# Minibinder mutations against ribosome-binding factor A

A leucine on a loop of ribosome-binding factor A from Chloroflexota offered this 94-residue minibinder a hydrophobic knob to close around. The rest of the site took in a strand and helical surfaces that mixed leucines and methionines with polar side chains.

Target sequence: MTIKAERVAELILNHLSQIFLMEARDPRLQGLTITDVQLDRELEHAQIYVNALGEDDRADDVIEALEHAQGYLRSELASRLRLRRMPLLHFHWDFSLARAMQMEELLDSIKENESLGSAGSDKQVDQGGKDEELHD

Starting binder: MSKKAIKLMEKNQKEIEKLLKEEKKKLKKALGKKFKKVEKAIDKIEYAMKRRFNFATNVMVEQGASEAELEEAKDKAKAMINKAFDSVEKLVLQ

Backbone model:
């Protein structure tokens, strides 16, 4: 991302954060955090990543609401940034936090199954005491 | 841009940072050993929520927001933070 694109992305991030906090009236848009804004080199497309903490089940409804609001959001941002051509806004749910939490649950499940020593029929291949290196 | 509004904004930003740290401590106590499983995620969330509030209130002061509007932003952010940390607690303990 170029220096100009980084500056415009920062302005989008700042103003959109204020709009979500103070201006958005749609209940589906309550409690959103913007995690990233990426603007292309030509300043034509903005990728906007959002999350609501602990509420990944809201993702489809929130993205639908944001897409419905795109005209309003673009108009508001264009006015605030004094841009002749406002980038198209592309909204994405940020699953990275939920994926990190899910990975920790998976690792714990693997450790529990190993400590139980249960006879899992799907693990009939015994590789005989080889050292396993586990990475975090 | 009023010096009084800037000072109130800065006070409110510190207050929100303090609330986030207090909520993290409460969550750590509530989750016990399970907190380690989510600690990295919580640190990231705390940082993002702090930054979003700071960015939003910086914009508000630059645009001439009243002291009443700055207090409203703080109240809304507090409600969001309380709900978010409750949601994480429920998610981890279910």
């Amino acid at each position: 991302m170029t220096i100009k694109a980084e500056r415009v992305a920062e302005l989008i991030l700042n103003h959109l954060s204020q709009i979500f906090l103070m201006e958005a009236r749609d209940p589906r848009l309550q409690g959103l955090t913007i995690t990233d804004v990426q603007l292309d080199r030509e300043l034509e497309h903005a990728q906007i990543y959002v999350n609501a903490l602990g509420e990944d089940d809201r993702a489809d409804d929130v993205i639908e609401a944001l897409e419905h609001a795109q005209g309003y959001l673009r108009s508001e941002l264009a006015s605030r940034l004094r841009l002749r051509r406002m980038p198209l806004l592309h909204f994405h749910w940020d699953f990275s936090l939920a994926r990190a939490m899910q990975m920790e649950e998976l690792l714990d499940s693997i450790k529990e199954n190993e400590s139980l020593g249960s006879a899992g029929s799907d693990k009939q291949v015994d590789q005989g005491g080889k050292d396993e290196e586990l990475h975090d | 841009m009023s010096k009084k509004a800037i000072k109130l904004m800065e006070k409110n930003q510190k207050e929100i940072e303090k609330l986030l740290k207090e909520e993290k401590k409460k969550l750590k106590k509530a989750l016990g050993k399970k907190f380690k499983k989510v600690e990295k995620a919580i640190d990231k969330i705390e940082y993002a929520m702090k930054r979003r509030f700071n960015f939003a209130t910086n914009v508000m002061v630059e645009q001439g927001a009243s002291e009443a509007e700055l207090e409203e932003a703080k109240d809304k952010a507090k409600a969001m933070i309380n709900k978010a940390f409750d949601s994480v607690e429920k998610l981890v303990l279910q």

All structures here were modeled and nothing was measured, so read every effect on binding as a prediction. Each mutant of the binder was made from, and compared with, the best design so far, called the reference.

## Val38Gly and Phe85Leu

Glycine in place of Val38, with leucine in place of Phe85, ranked far lower than the start. Val38 had rested against target Met101, whereas glycine only grazed target Leu97. Position 85 lost its faint contact with target Leu53. Glycine may have cost both packing and stability in binder helix 2, though its effect was not isolated.

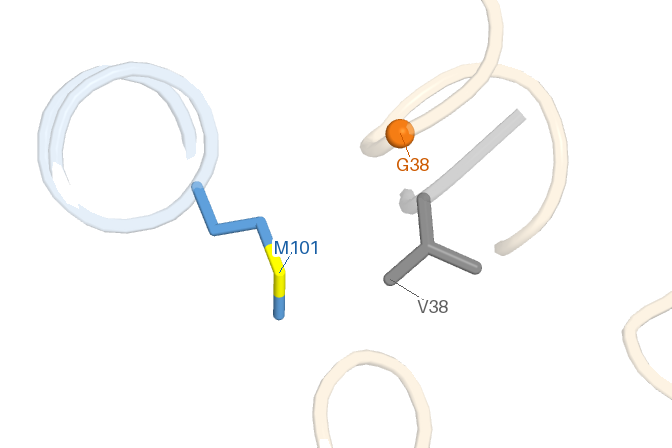
Glycine in place of Val38 near target Met101, with the old side chain gray, the new one orange and target residues blue. The close-ups each come from a single predicted structure, whose polar contacts are dashed; the text follows the consensus of the predictions, so the two can differ.

## Val59Asn and Ala84Thr

Asparagine in place of Val59 and threonine in place of Ala84 were predicted to weaken binding greatly. Val59 had nestled among target Asn14, His15 and Gln18, and Ala84 against target Leu53. The mutant could not be placed reliably, so added polarity at 59 and crowding at 84 were only possible explanations.

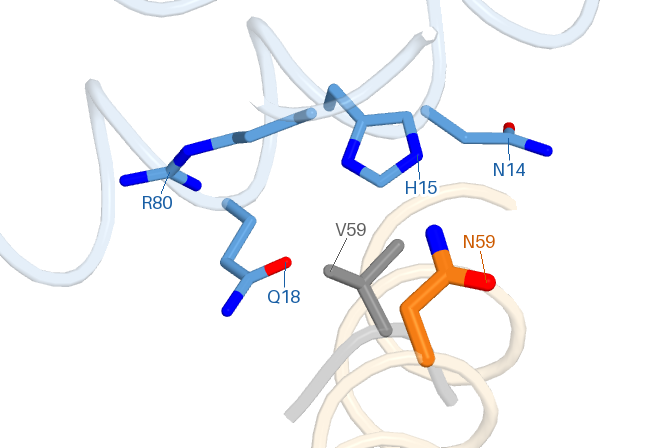
Asparagine in place of Val59, with target Asn14, His15, Gln18 and Arg80.

## Phe55Trp and Lys76Phe

With tryptophan in place of Phe55 and phenylalanine in place of Lys76, the binder was far less likely to bind, by the model. Phe55 had lain against target Asn14, while Lys76 brushed target Leu21 and Met22. No dependable complex emerged, perhaps because the new rings were too bulky.

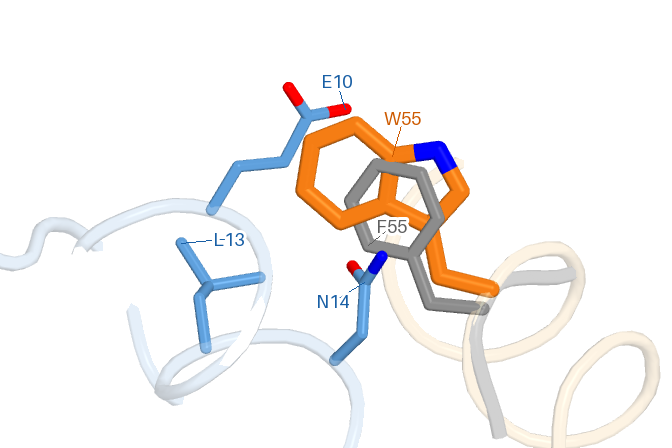
Tryptophan in place of Phe55, with target Glu10, Leu13 and Asn14.

## Arg52Glu and Lys76Ala

Glutamate in place of Arg52, with alanine in place of Lys76, ranked lower. Arg52 had lain along target Leu13 and Ile34 and hydrogen-bonded to the Ile34 backbone. Glutamate, shorter and unable to donate that bond, met target Ser17 and Thr33 instead. Binder Arg51 picked up target Leu13 and the Thr35 backbone, possibly softening the loss. Position 76 stayed marginal.

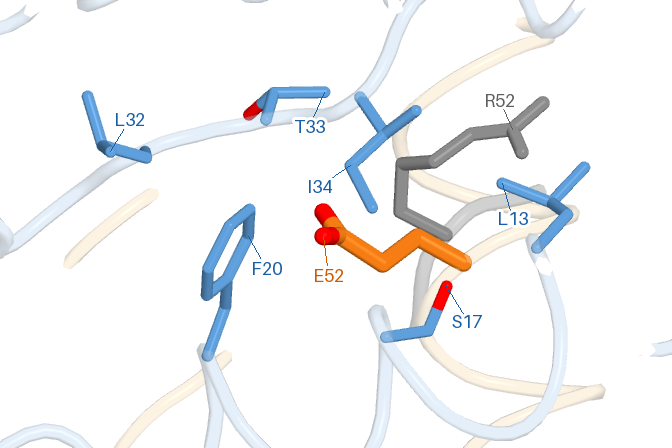
Glutamate in place of Arg52, with target Leu13, Ser17, Thr33 and Ile34.

## Glu72Gln and Ala77Leu

Glutamine in place of Glu72 and leucine in place of Ala77 ranked far lower. Position 72 still met target Met22, and 77 still skimmed target Leu21. However, binder Arg52 lost its hold on target Ile34, and binder Phe53 left target Leu21. The larger residue on helix 3 may have displaced helix 2.

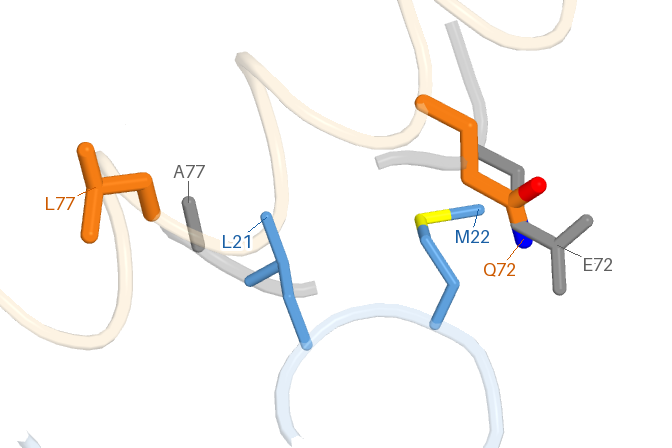
Glutamine in place of Glu72 and leucine in place of Ala77, with target Leu21 and Met22.

## Val59Thr and Ala77Phe

Threonine in place of Val59, with phenylalanine in place of Ala77, was predicted to weaken binding sharply. The model found no trustworthy arrangement. Threonine keeps valine's shape but would put a hydroxyl where a methyl had faced the target helix, and phenylalanine may not have fitted near target Leu21.

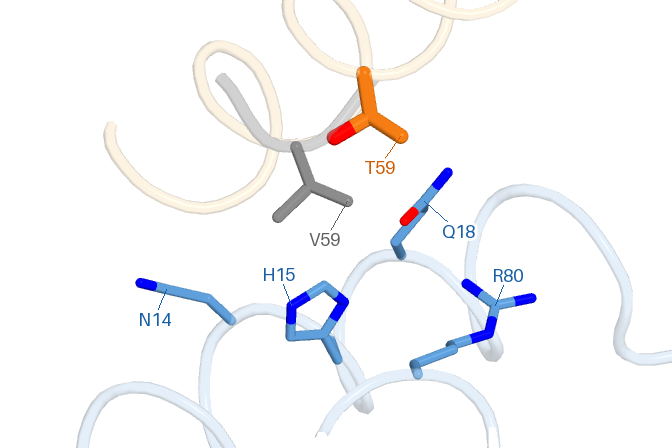
Threonine in place of Val59, with target Asn14, His15, Gln18 and Arg80.

## Lys76Arg and Ala84Leu

The mutant with arginine in place of Lys76 and leucine in place of Ala84 ranked far lower, and its position on the target was uncertain. Arginine preserved the charge at a peripheral site, so crowding where Ala84 had met target Leu53 seemed the likelier cause.

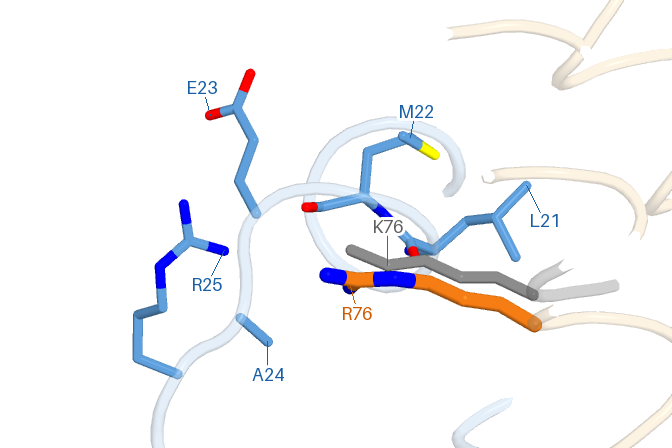
Arginine in place of Lys76, with target Leu21 through Arg25.

## Ile45Gln and Ser87Asn

Glutamine in place of Ile45 and asparagine in place of Ser87 were predicted to strengthen binding. Gln45 kept the packing against target Leu53 and added a hydrogen bond to target Asn51. Where Ser87 had hardly reached the target loop, Asn87 settled on its Gly54 and hydrogen-bonded to its Glu55. Either amide could have helped by reaching a polar partner beside the leucine. Both were carried into the new reference.

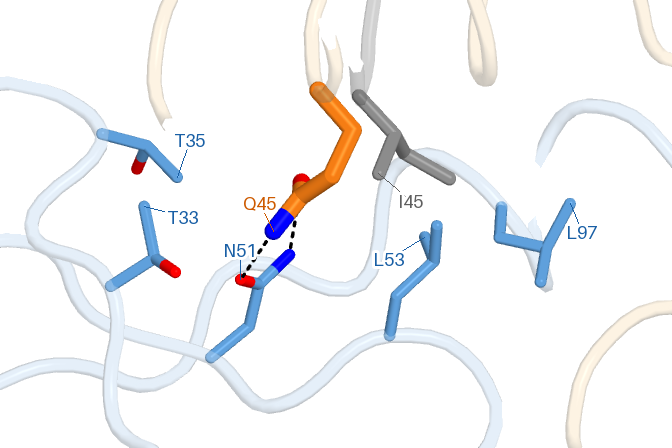
Glutamine in place of Ile45, with target Thr33, Thr35, Asn51, Leu53 and Leu97.

## Val38Glu and Lys76Ala

Glutamate in place of Val38, with alanine in place of Lys76, ranked far below the new reference. There, Val38 had leaned on target Leu97 and Lys76 on target Leu21. The mutant gave no reliable complex, but a charge on a hydrophobic patch and the loss of lysine's long chain were both plausible costs.

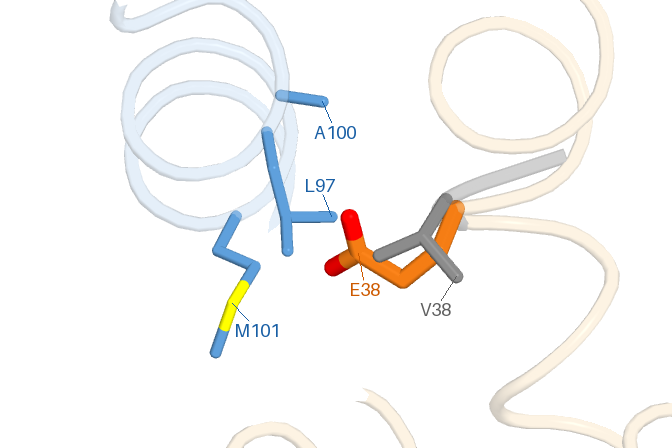
Glutamate in place of Val38, overlaid on the reference pose, with target Leu97, Ala100 and Met101.

## Lys37Arg and Ala73Val

Arginine in place of Lys37 and valine in place of Ala73 made binding much less likely, by the model. Arg37 lay against target Ala100 and Glu104 but lacked lysine's salt bridge to target Asp108. Val73 reached target Leu21 as well as Met22. Contacts shifted elsewhere too, with binder Lys44 losing its bond to target Ser96, suggesting a change in how the binder sat.

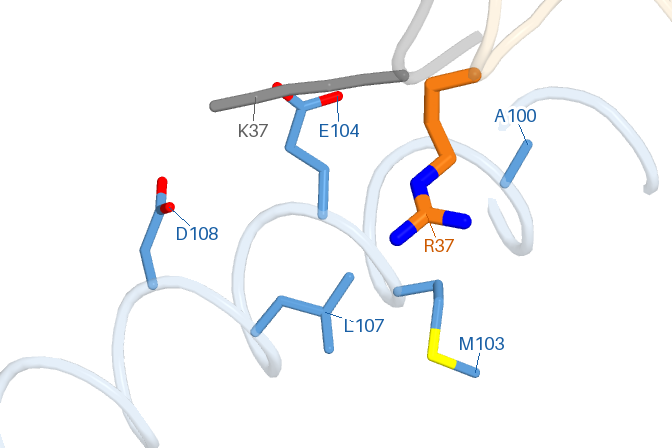
Arginine in place of Lys37, with target Ala100, Glu104 and Asp108.

## Lys44Arg and Met49Phe

Arginine in place of Lys44, with phenylalanine in place of Met49, ranked far lower. Lys44 had formed a salt bridge with target Asp94 and a hydrogen bond to Ser96, while Met49 covered target Thr33. Both replacements kept only glancing contact, so matching charge or hydrophobicity apparently did not make up for a different shape.

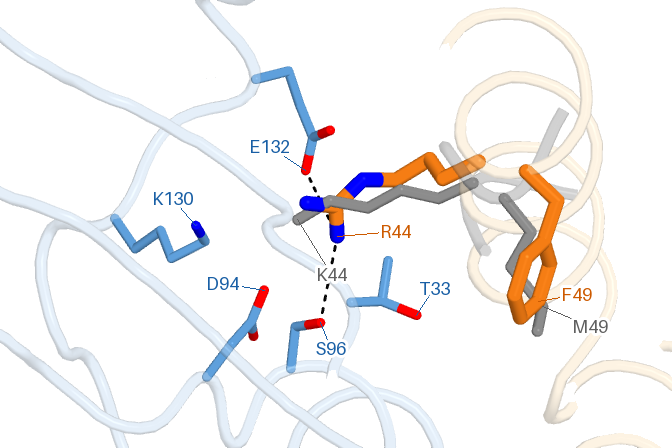
Arginine in place of Lys44 and phenylalanine in place of Met49, with target Thr33, Asp94 and Ser96.

## Val88Phe and Leu91Ile

With phenylalanine in place of Val88 and isoleucine in place of Leu91, predicted binding weakened greatly. The original side chains had met target Leu53 and Met101, respectively. A ring or an altered branch point may have spoiled that fit, but the modeled complex was too uncertain to tell.

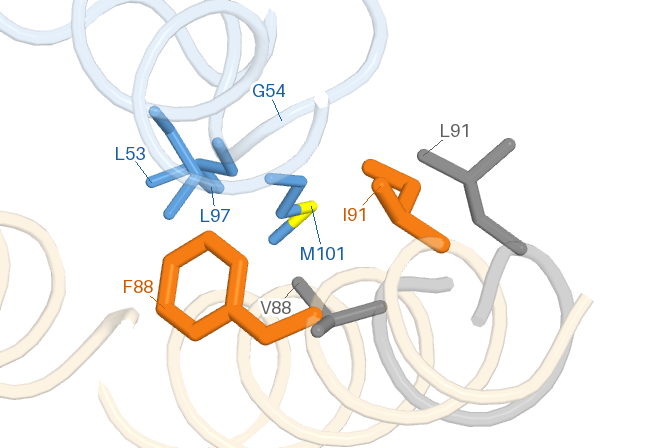
Phenylalanine in place of Val88 and isoleucine in place of Leu91, with target Leu53, Gly54, Leu97 and Met101.

## Gln45Asn and Ala84Gly

Asparagine in place of Gln45 and glycine in place of Ala84 ranked far lower. Asn45 retained the bond to target Asn51 and contact with target Leu53, but Gly84 scarcely reached that leucine. These modest changes did not fully explain the drop; glycine may also have loosened helix 3.

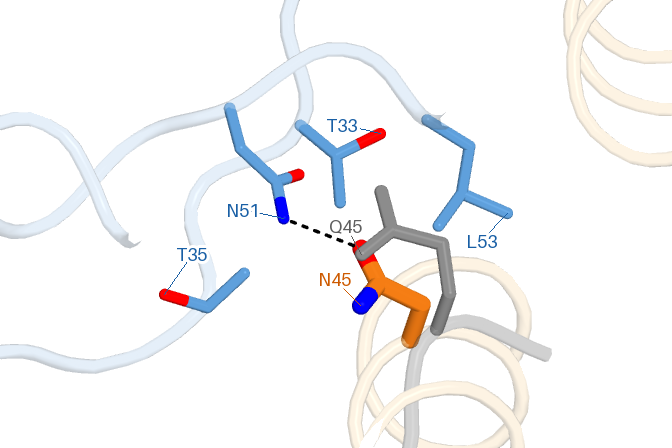
Asparagine in place of Gln45, with target Thr33, Thr35, Asn51 and Leu53.

## Val38Ile and Leu91Phe

Isoleucine in place of Val38, with phenylalanine in place of Leu91, left the ranking about level. Val38 had met target Leu97 and Leu91 target Met101, and each replacement spanned both. Binder Ala84 lost target Leu53, however, perhaps offsetting the extra packing. The reference stayed unchanged.

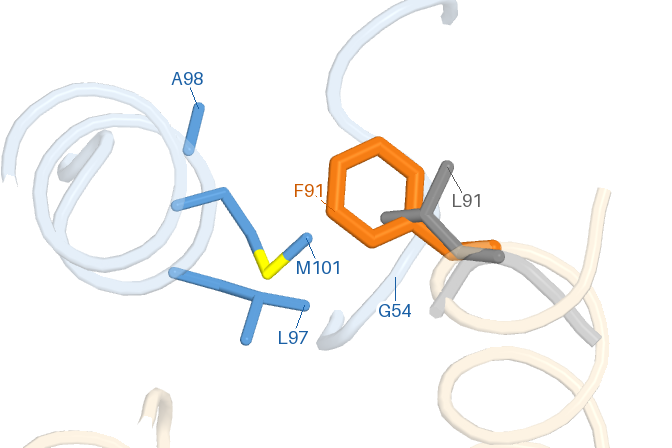
Phenylalanine in place of Leu91, with target Gly54, Leu97, Ala98 and Met101.

## Glu69Phe and Ala73Gly

Phenylalanine in place of Glu69 and glycine in place of Ala73 left the binder far less likely to bind, by the model. Ala73 had sat against target Met22, which Glu69 only brushed. With no credible placement to inspect, a lost methyl and a floppier helix remained guesses.

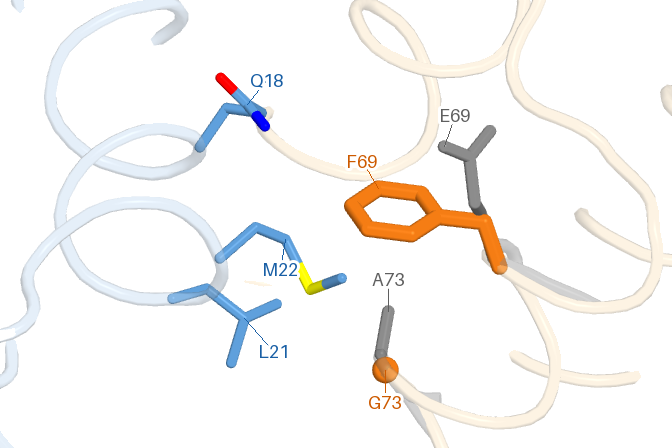
Phenylalanine in place of Glu69 and glycine in place of Ala73, overlaid on the reference pose, with target Gln18, Leu21 and Met22.

## Ala56Leu and Met80Gly

Leucine in place of Ala56, with glycine in place of Met80, ranked far lower. Ala56 had fitted against target Ser17 and Gln18; leucine met Gln18, Leu21 and Met22. Gly80 gave up methionine's contact with target Gly31. Binder Arg52 also left target Leu13 and Ile34, moving its backbone bond to Leu32, which suggested that its position depended on nearby packing.

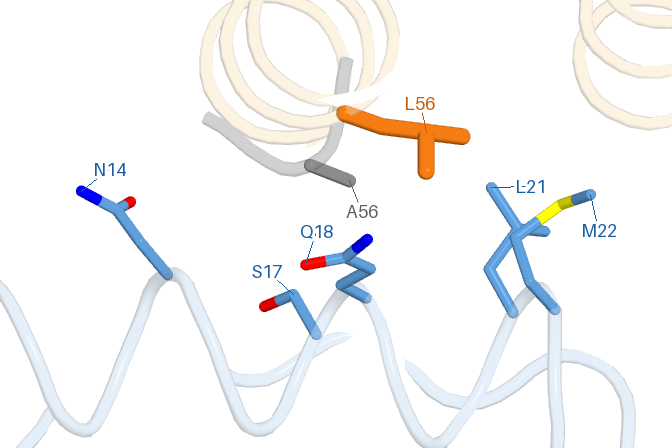
Leucine in place of Ala56, with target Ser17, Gln18, Leu21 and Met22.

## Val38Ile and Phe55Gly

Isoleucine in place of Val38 and glycine in place of Phe55 were predicted to strengthen binding, and both were kept. Ile38 rested on target Leu97, as valine had. Gly55 gave up the ring's packing against target Leu13 and Asn14, only grazing the latter. The contacts did not explain the gain, and neither mutation was tried alone.

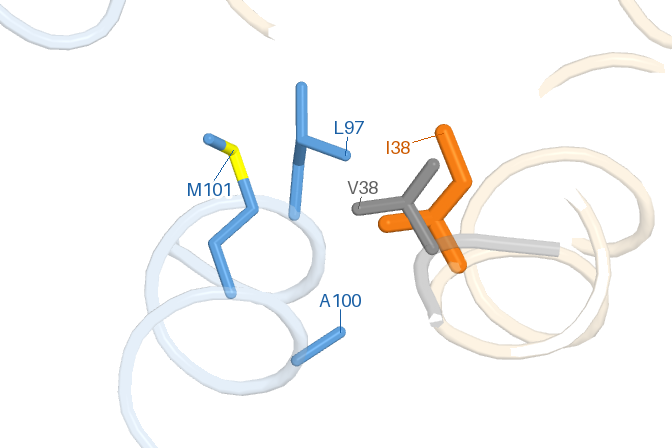
Isoleucine in place of Val38, with target Leu97, Ala100 and Met101.

## What the predictions favored

That last mutant was the best overall and ranked far higher than the start, carrying Ile38, Gln45, Gly55 and Asn87.

Final binder: MSKKAIKLMEKNQKEIEKLLKEEKKKLKKALGKKFKKIEKAIDKQEYAMKRRFNGATNVMVEQGASEAELEEAKDKAKAMINKAFDNVEKLVLQ

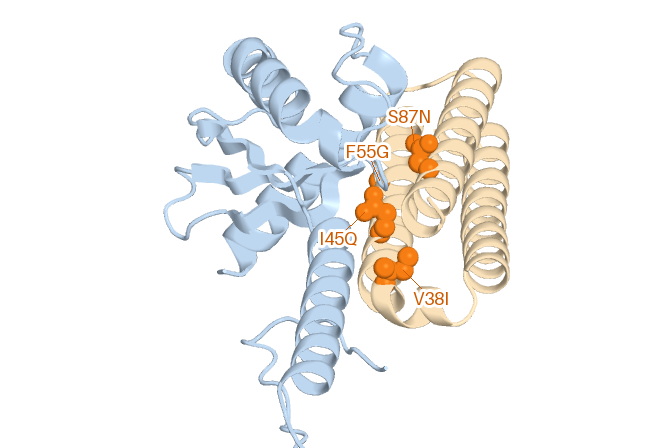
The final complex, with the target pale blue, the binder pale orange and side chains that differ from the start as orange spheres.

Because mutations came in pairs, preferences at single positions were inferences. Around target Leu53, the predictions favored compact binder residues, Ala84 and Val88, flanked by the amides Gln45 and Asn87 bonding to target Asn51 and Glu55. Target Leu97 and Met101 suited hydrophobic side chains at binder positions 38 and 91. The favored charges were binder Arg52, reaching the target Ile34 backbone, and Lys37 and Lys44, facing acidic target residues. Along the target helix from Asn14 to Met22, small nonpolar binder residues fared best: Ala56, Val59, Ala73 and Ala77. The ring at binder position 55 was dispensable.

On the binder, the predictions argued against extra bulk at 56, 73, 77, 84 and 88, polar residues at 59, glutamate at 38 or 52, arginine at 37 or 44, and glycine at 38, 73, 80 or 84.